Side-chain changes in a minibinder against DNA polymerase III subunit chi

The target is DNA polymerase III subunit chi from an unclassified Ferrovum.

Target sequence: MTRIDFYTHIQDQNLLAQKLIEKAWQQKKTIWVRAANQAQAEAIDLGLWQLHLTSVIPHCLSDDPLAKEVPIVIDAKGLAPWHYDCLVNLHPEQFDYFARFERLLEIVSTDEQDKQFARLRFQHYRNRGFEIYTHNMSRK

Starting minibinder: MSREQEILLGLLKGSMERAHRQALEARGEEFTPEDREMVRRYLADLVRIAANEPDISFEELMRRLKEKYGDLVGDEAARHLVRAGYLIVKS

All structures and outcomes here are computed predictions of the interface, not measurements.

The first step puts tryptophan in place of the binder's Arg21, which forms a salt bridge from helix 1 to the target's Glu42. Predicted binding is weaker, and arginine stays. The tryptophan finds no lasting partner, probably because a bulky, neutral ring has little to offer this acidic spot.

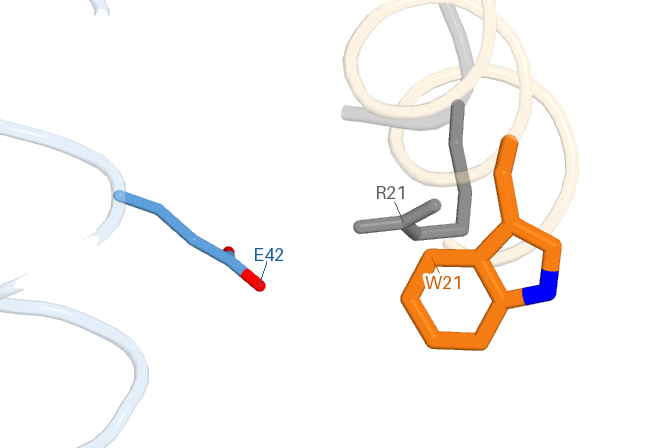
Tryptophan (orange) in place of Arg21 (gray), with the target's Glu42 (blue). Here and below, any dashes link polar atoms that lie close in one sampled model; only those that persist from model to model count as bonds in the text.

Next come lysine in place of Leu11 and asparagine in place of Leu87. The first leucine, on helix 1, lies against the target's Trp49, Cys60, Leu66 and Val70; the second, on helix 4, meets its Thr54, Ser55 and Val56. The modelled interface deteriorates sharply, and both changes are dropped. The binder can no longer be placed reliably on the target. Lost hydrophobic packing is the likely cause, though this step cannot divide the blame.

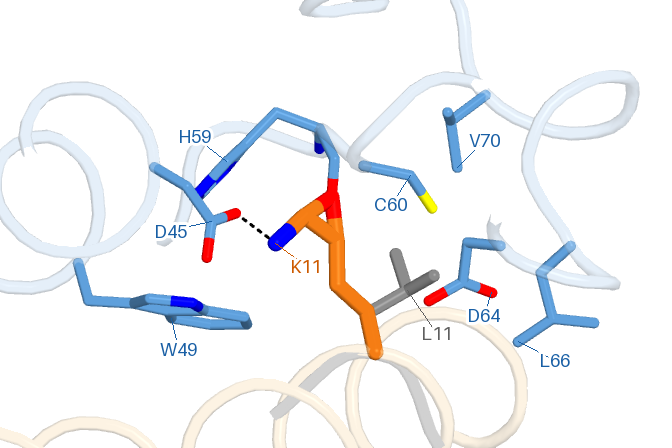
Lysine in place of Leu11, with target residues including Trp49, Cys60, Leu66 and Val70.

Isoleucine in place of Ser15 alters a helix 1 residue that hydrogen-bonds to the target's Asp45 and Trp49 and rests against the latter. The score is about the same, so serine remains. Isoleucine contacts the target's Leu46 and Trp49, while several neighboring contacts shift or disappear. New nonpolar packing may roughly repay the lost hydrogen bonds.

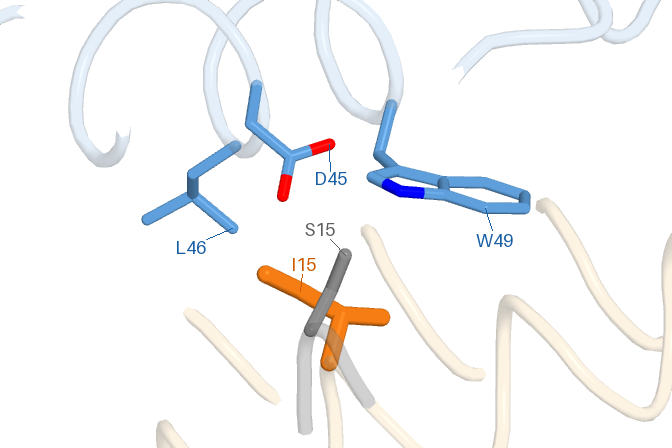
Isoleucine in place of Ser15, beside the target's Asp45, Leu46 and Trp49.

The following step combines asparagine in place of Gln22, which hydrogen-bonds from helix 1 to the target's Glu42, with tyrosine in place of Leu81, which reaches from helix 4 to its Leu46 and Trp49. Predicted binding is essentially unchanged, and neither is kept. Both new residues retain the old partners, suggesting that a shorter amide and an aromatic ring can do similar jobs.

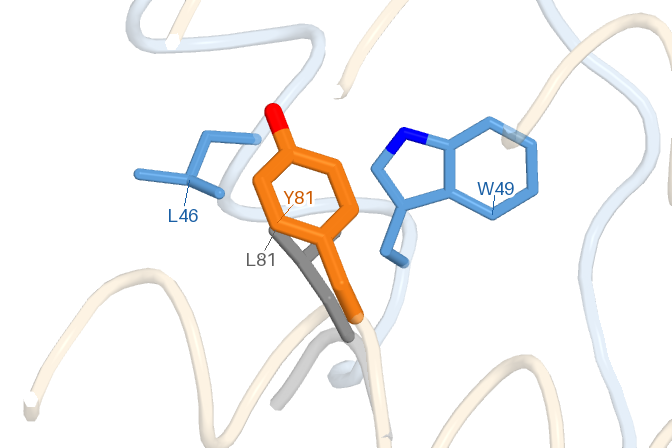
Tyrosine in place of Leu81, with the target's Leu46 and Trp49.

On helix 4, tyrosine goes in place of Ala84, whose methyl group sits against the target's Trp49. This is computed to be highly unfavorable and is discarded. The tyrosine touches the target's Trp49, Ser55 and Val56 and hydrogen-bonds to the backbone of its Trp49, His52 and Ser55. Those contacts do not explain the result, but the ring may crowd a close approach, since the binder's Leu87 loses touch with the target's Ser55.

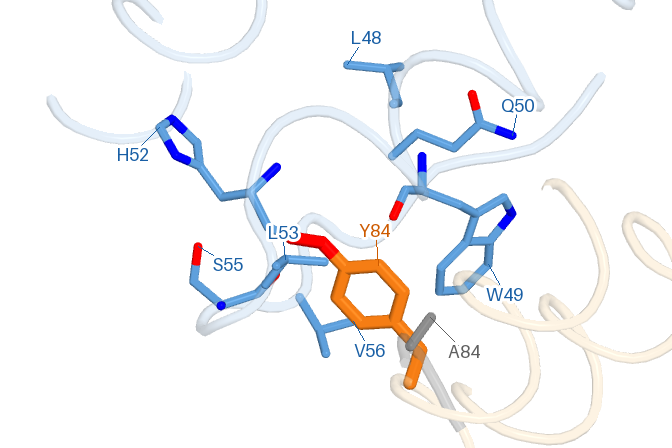
Tyrosine in place of Ala84, with target residues including Trp49, His52, Ser55 and Val56.

Lysine in place of Leu11 now comes alone, at the contact with the target's Trp49, Cys60, Leu66 and Val70. Predicted binding is far weaker than for the starting design, which stands. Again no reliable binding arrangement emerges, so lysine is enough to do the damage, presumably because burying its charge in a hydrophobic patch is costly. The effect of asparagine at binder position 87 remains unknown.

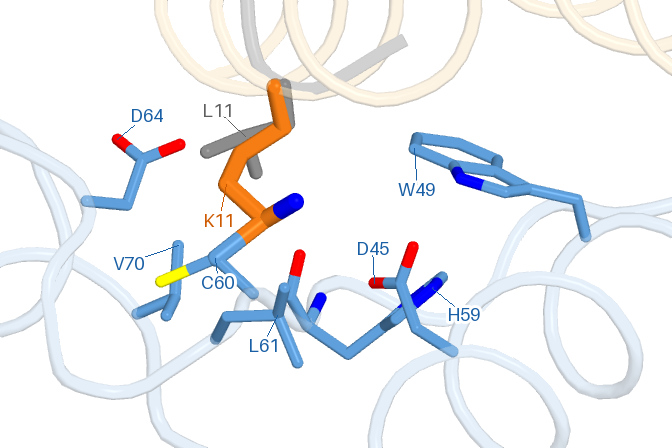
Lysine in place of Leu11, with target residues including Trp49, Cys60 and Val70.

Another pair puts lysine in place of Leu8 on helix 1 and serine in place of Ile88 on helix 4. Both original residues touch the target's Val56, and the leucine also meets its Pro58. The design is much inferior by the score and is set aside. Lysine keeps only the Val56 contact, and serine scarcely reaches that residue. Together they probably strip away hydrophobic cover, though their shares cannot be separated.

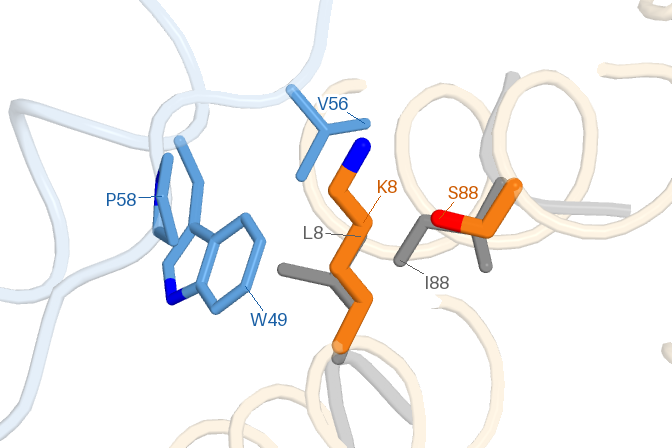
Lysine in place of Leu8 and serine in place of Ile88, near the target's Trp49, Val56 and Pro58.

Isoleucine in place of Leu11 returns to the residue facing the target's Trp49, Cys60, Leu66 and Val70. The modelled interface improves, making this the best design so far. Isoleucine keeps the same partners, and the binder's Ile7 gains contact with the target's Glu69. A side chain that stays hydrophobic but branches nearer the backbone may fit the patch more closely.

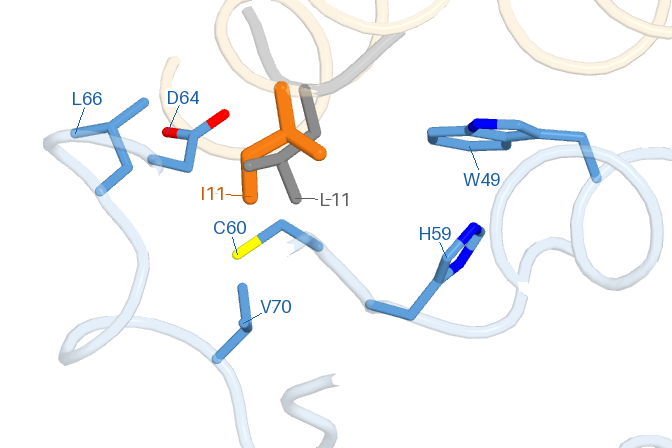
Isoleucine in place of Leu11, with target residues including Trp49, Cys60, Leu66 and Val70.

On that background, tryptophan goes in place of Leu81, which leans on the target's Leu46 and Trp49. The change is computed to be unfavorable, so leucine stays. Tryptophan reaches the same residues, but the binder's Ser15 loses its hydrogen bond to the target's Asp45. Since tyrosine was tolerated in an earlier pair, the larger double ring may be what disturbs the fit.

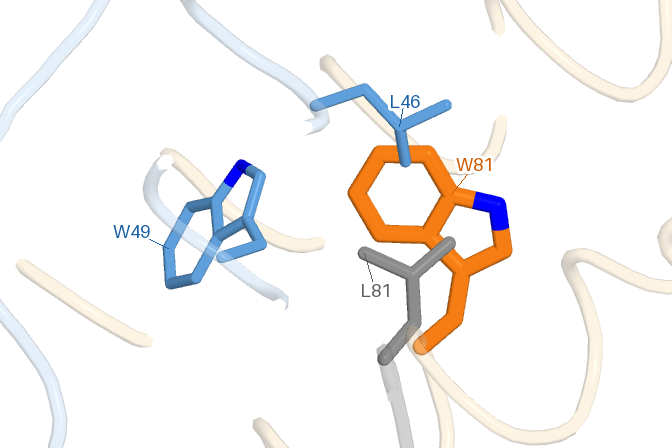
Tryptophan in place of Leu81, with the target's Leu46 and Trp49.

The next step introduces arginine in place of Gly14 on helix 1 and threonine in place of Ala77 on helix 4. Neither old residue has a consistent target contact. Predicted binding is stronger, and both changes join Ile11 in the best design so far. Arginine lies along the target's Asp64 and Pro65, forming a salt bridge with the aspartate, while threonine meets its Leu46. The binder's Ile7 also picks up the target's Leu66. A broader interface plausibly explains the gain, but neither change can be credited alone.

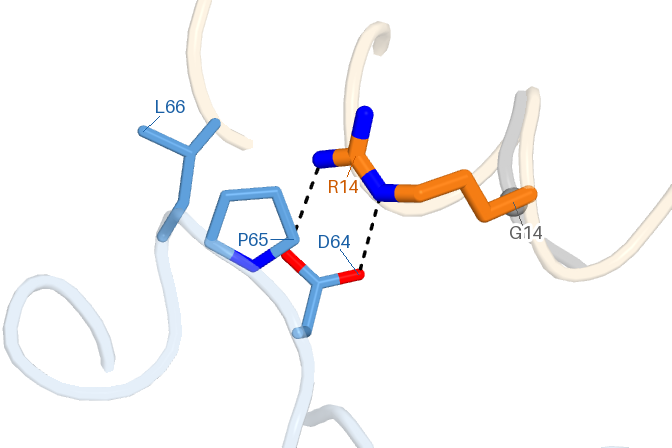
Arginine in place of Gly14, near the target's Asp64, Pro65 and Leu66.

Tyrosine in place of Ile7 changes a helix 1 residue that now touches the target's Leu66 and Glu69. The result is inferior by the score and is not carried forward. Tyrosine keeps the target's Leu66 but trades Glu69 for Val70, and its large, rigid ring may fit this site less comfortably.

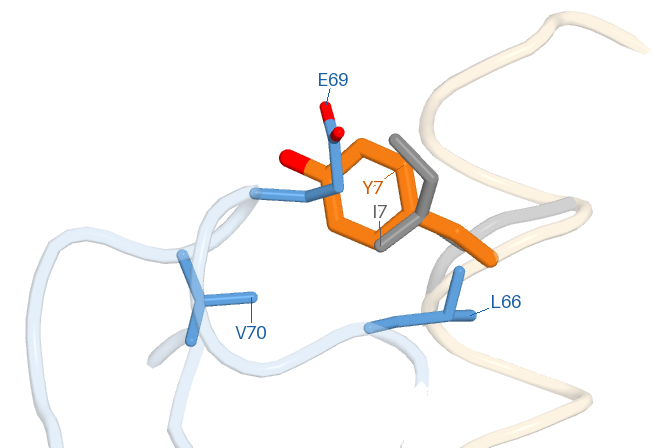
Tyrosine in place of Ile7, with the target's Leu66, Glu69 and Val70.

Glutamate in place of the binder's own Asp45, on helix 2, comes with alanine in place of Gly85, on helix 4. Neither original residue steadily engages the target. The modelled interface holds level, and the pair is left behind. The binder's Ala19 gains contact with the target's Leu46, but the new residues themselves find no partner, which probably explains the neutral result.

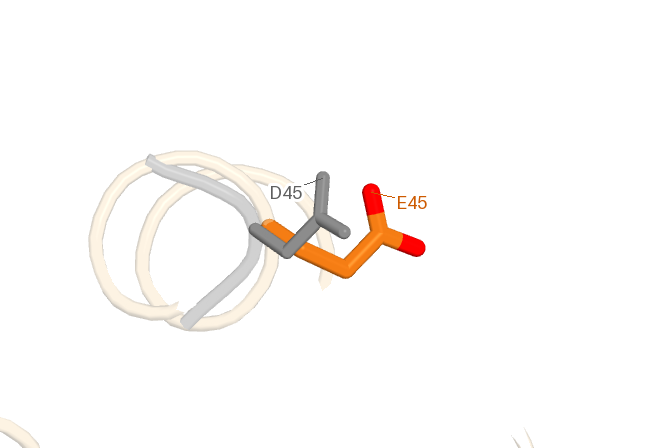
Glutamate in place of the binder's Asp45, with no target residue near enough to draw.

Threonine then goes in place of Ile7, again at the contact with the target's Leu66 and Glu69. The change is computed to be about neutral, and isoleucine remains. Threonine holds only the Leu66 contact. Losing the target's Glu69 here thus seems affordable, which points to bulk or shape as the trouble with tyrosine.

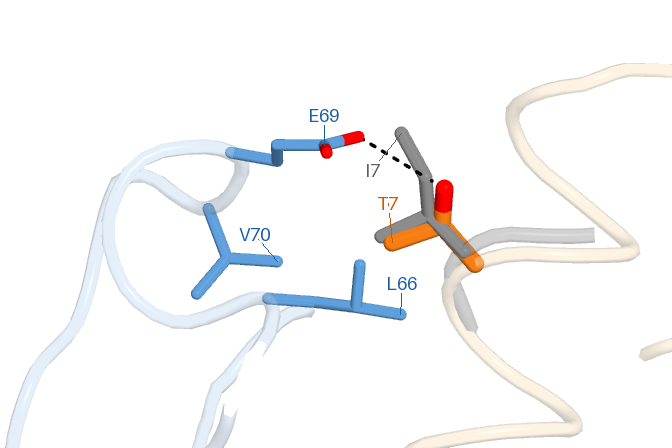
Threonine in place of Ile7, with the target's Leu66, Glu69 and Val70.

Leucine in place of Ala78 enlarges a helix 4 residue with no regular partner on the target. Predicted binding hardly moves, and the change is not kept. Leucine also stays out of contact, so its extra surface apparently adds nothing to the interface.

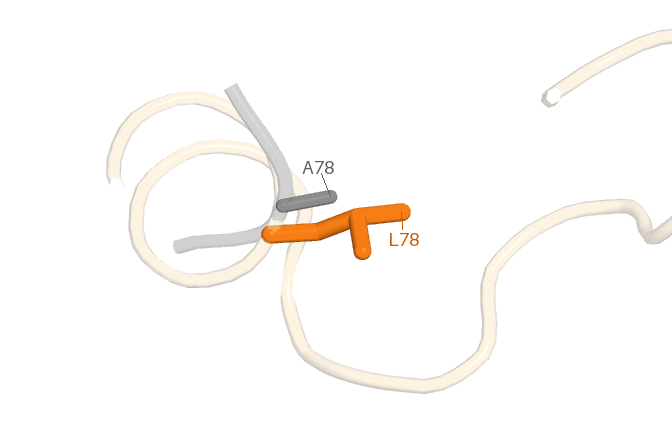
Leucine in place of Ala78, with no target residue close enough to show.

Also on helix 4, isoleucine in place of His80 accompanies alanine in place of Leu81. The histidine touches the target's Gln50, and the leucine its Leu46 and Trp49. The score roughly matches that of the best design so far, which is retained. Alanine falls out of contact and the binder's Arg21 loses its salt bridge, but isoleucine covers the target's Leu46 and Gln50, and the binder's Ala19 also reaches that leucine. These gains may offset the losses.

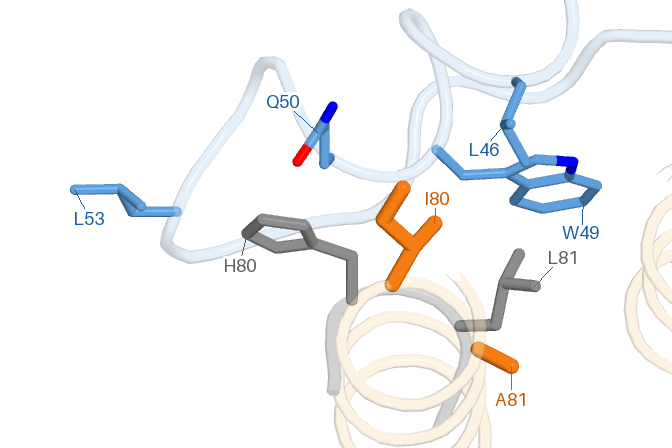
Isoleucine in place of His80 and alanine in place of Leu81, with the target's Leu46, Trp49, Gln50 and Leu53.

Alanine in place of Leu12, which meets the target's Trp49 from helix 1, is paired with histidine in place of Ile88, which rests on its Val56. The modelled interface deteriorates badly, and both are rejected. Alanine still touches the tryptophan, but histidine only grazes the valine. The binder's Leu87 loses the target's Ser55 and Val56, and its Arg21 loses the salt bridge, although its Leu8 regains the valine. Thinner hydrophobic packing is a reasonable explanation, with neither change isolated.

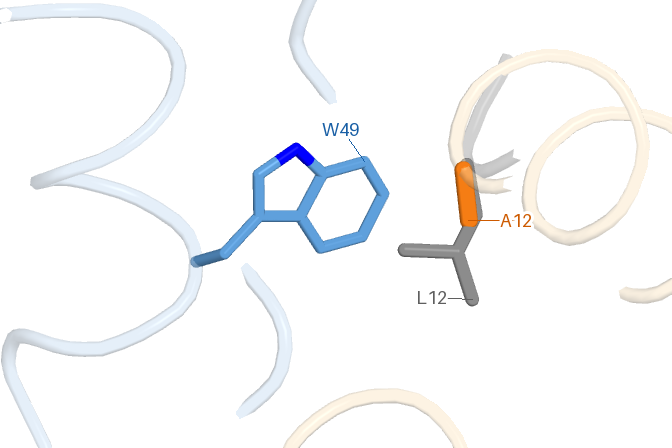
Alanine in place of Leu12, beside the target's Trp49.

Phenylalanine in place of Leu81 revisits the contact with the target's Leu46 and Trp49. Predicted binding is about equal, so leucine is kept. Phenylalanine preserves both contacts, consistent with room for a single ring. The binder's Arg21 loses its salt bridge at no evident cost, so that bridge alone may not explain the penalty for tryptophan at position 21.

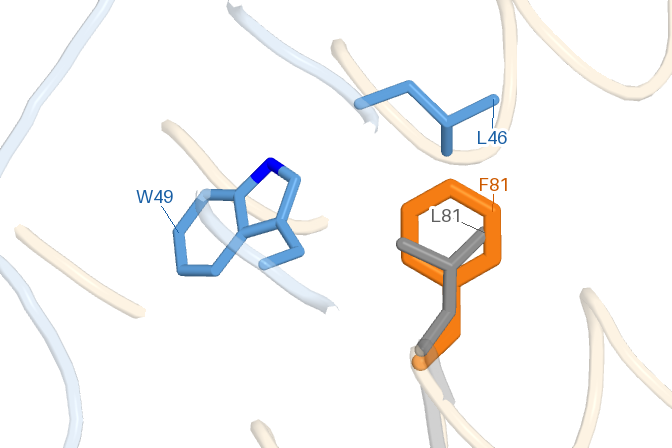
Phenylalanine in place of Leu81, with the target's Leu46 and Trp49.

The best design overall carries isoleucine in place of Leu11, arginine in place of Gly14 and threonine in place of Ala77. It is superior to the start by the score, and its interface is predicted with confidence.

Final sequence: MSREQEILLGILKRSMERAHRQALEARGEEFTPEDREMVRRYLADLVRIAANEPDISFEELMRRLKEKYGDLVGDETARHLVRAGYLIVKS

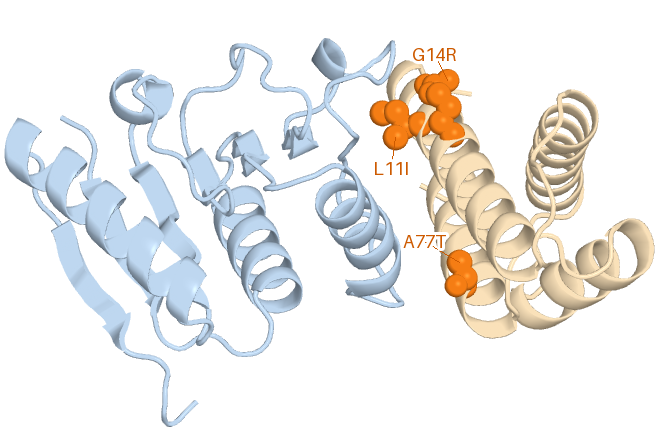
The final complex, with the target pale blue, the binder pale orange and the changed side chains Ile11, Arg14 and Thr77 as orange spheres.

The predictions favor a binder whose helices 1 and 4 lay hydrophobic side chains around the target's Trp49 and along its stretch from Thr54 to Pro58. Binder position 11 does best with isoleucine among the residues tried, and position 84 prefers small alanine to tyrosine. Leu8, Leu12, Leu87 and Ile88 appear worth preserving, although the evidence comes from paired changes. Position 81 accepts leucine or a single aromatic ring, position 7 isoleucine or threonine, and position 15 serine or isoleucine.

Around that center, the favored design sets its Arg14, Arg18 and Arg21 against the target's Asp64, Asp45 and Glu42, respectively, and its Thr77 against the target's Leu46, with Arg14 and Thr77 supported only as a pair. The predictions argue against lysine at binder position 11, tyrosine at 7 or 84, tryptophan at 21 or 81, and trading the hydrophobic contacts near the target's Val56 for small or polar side chains.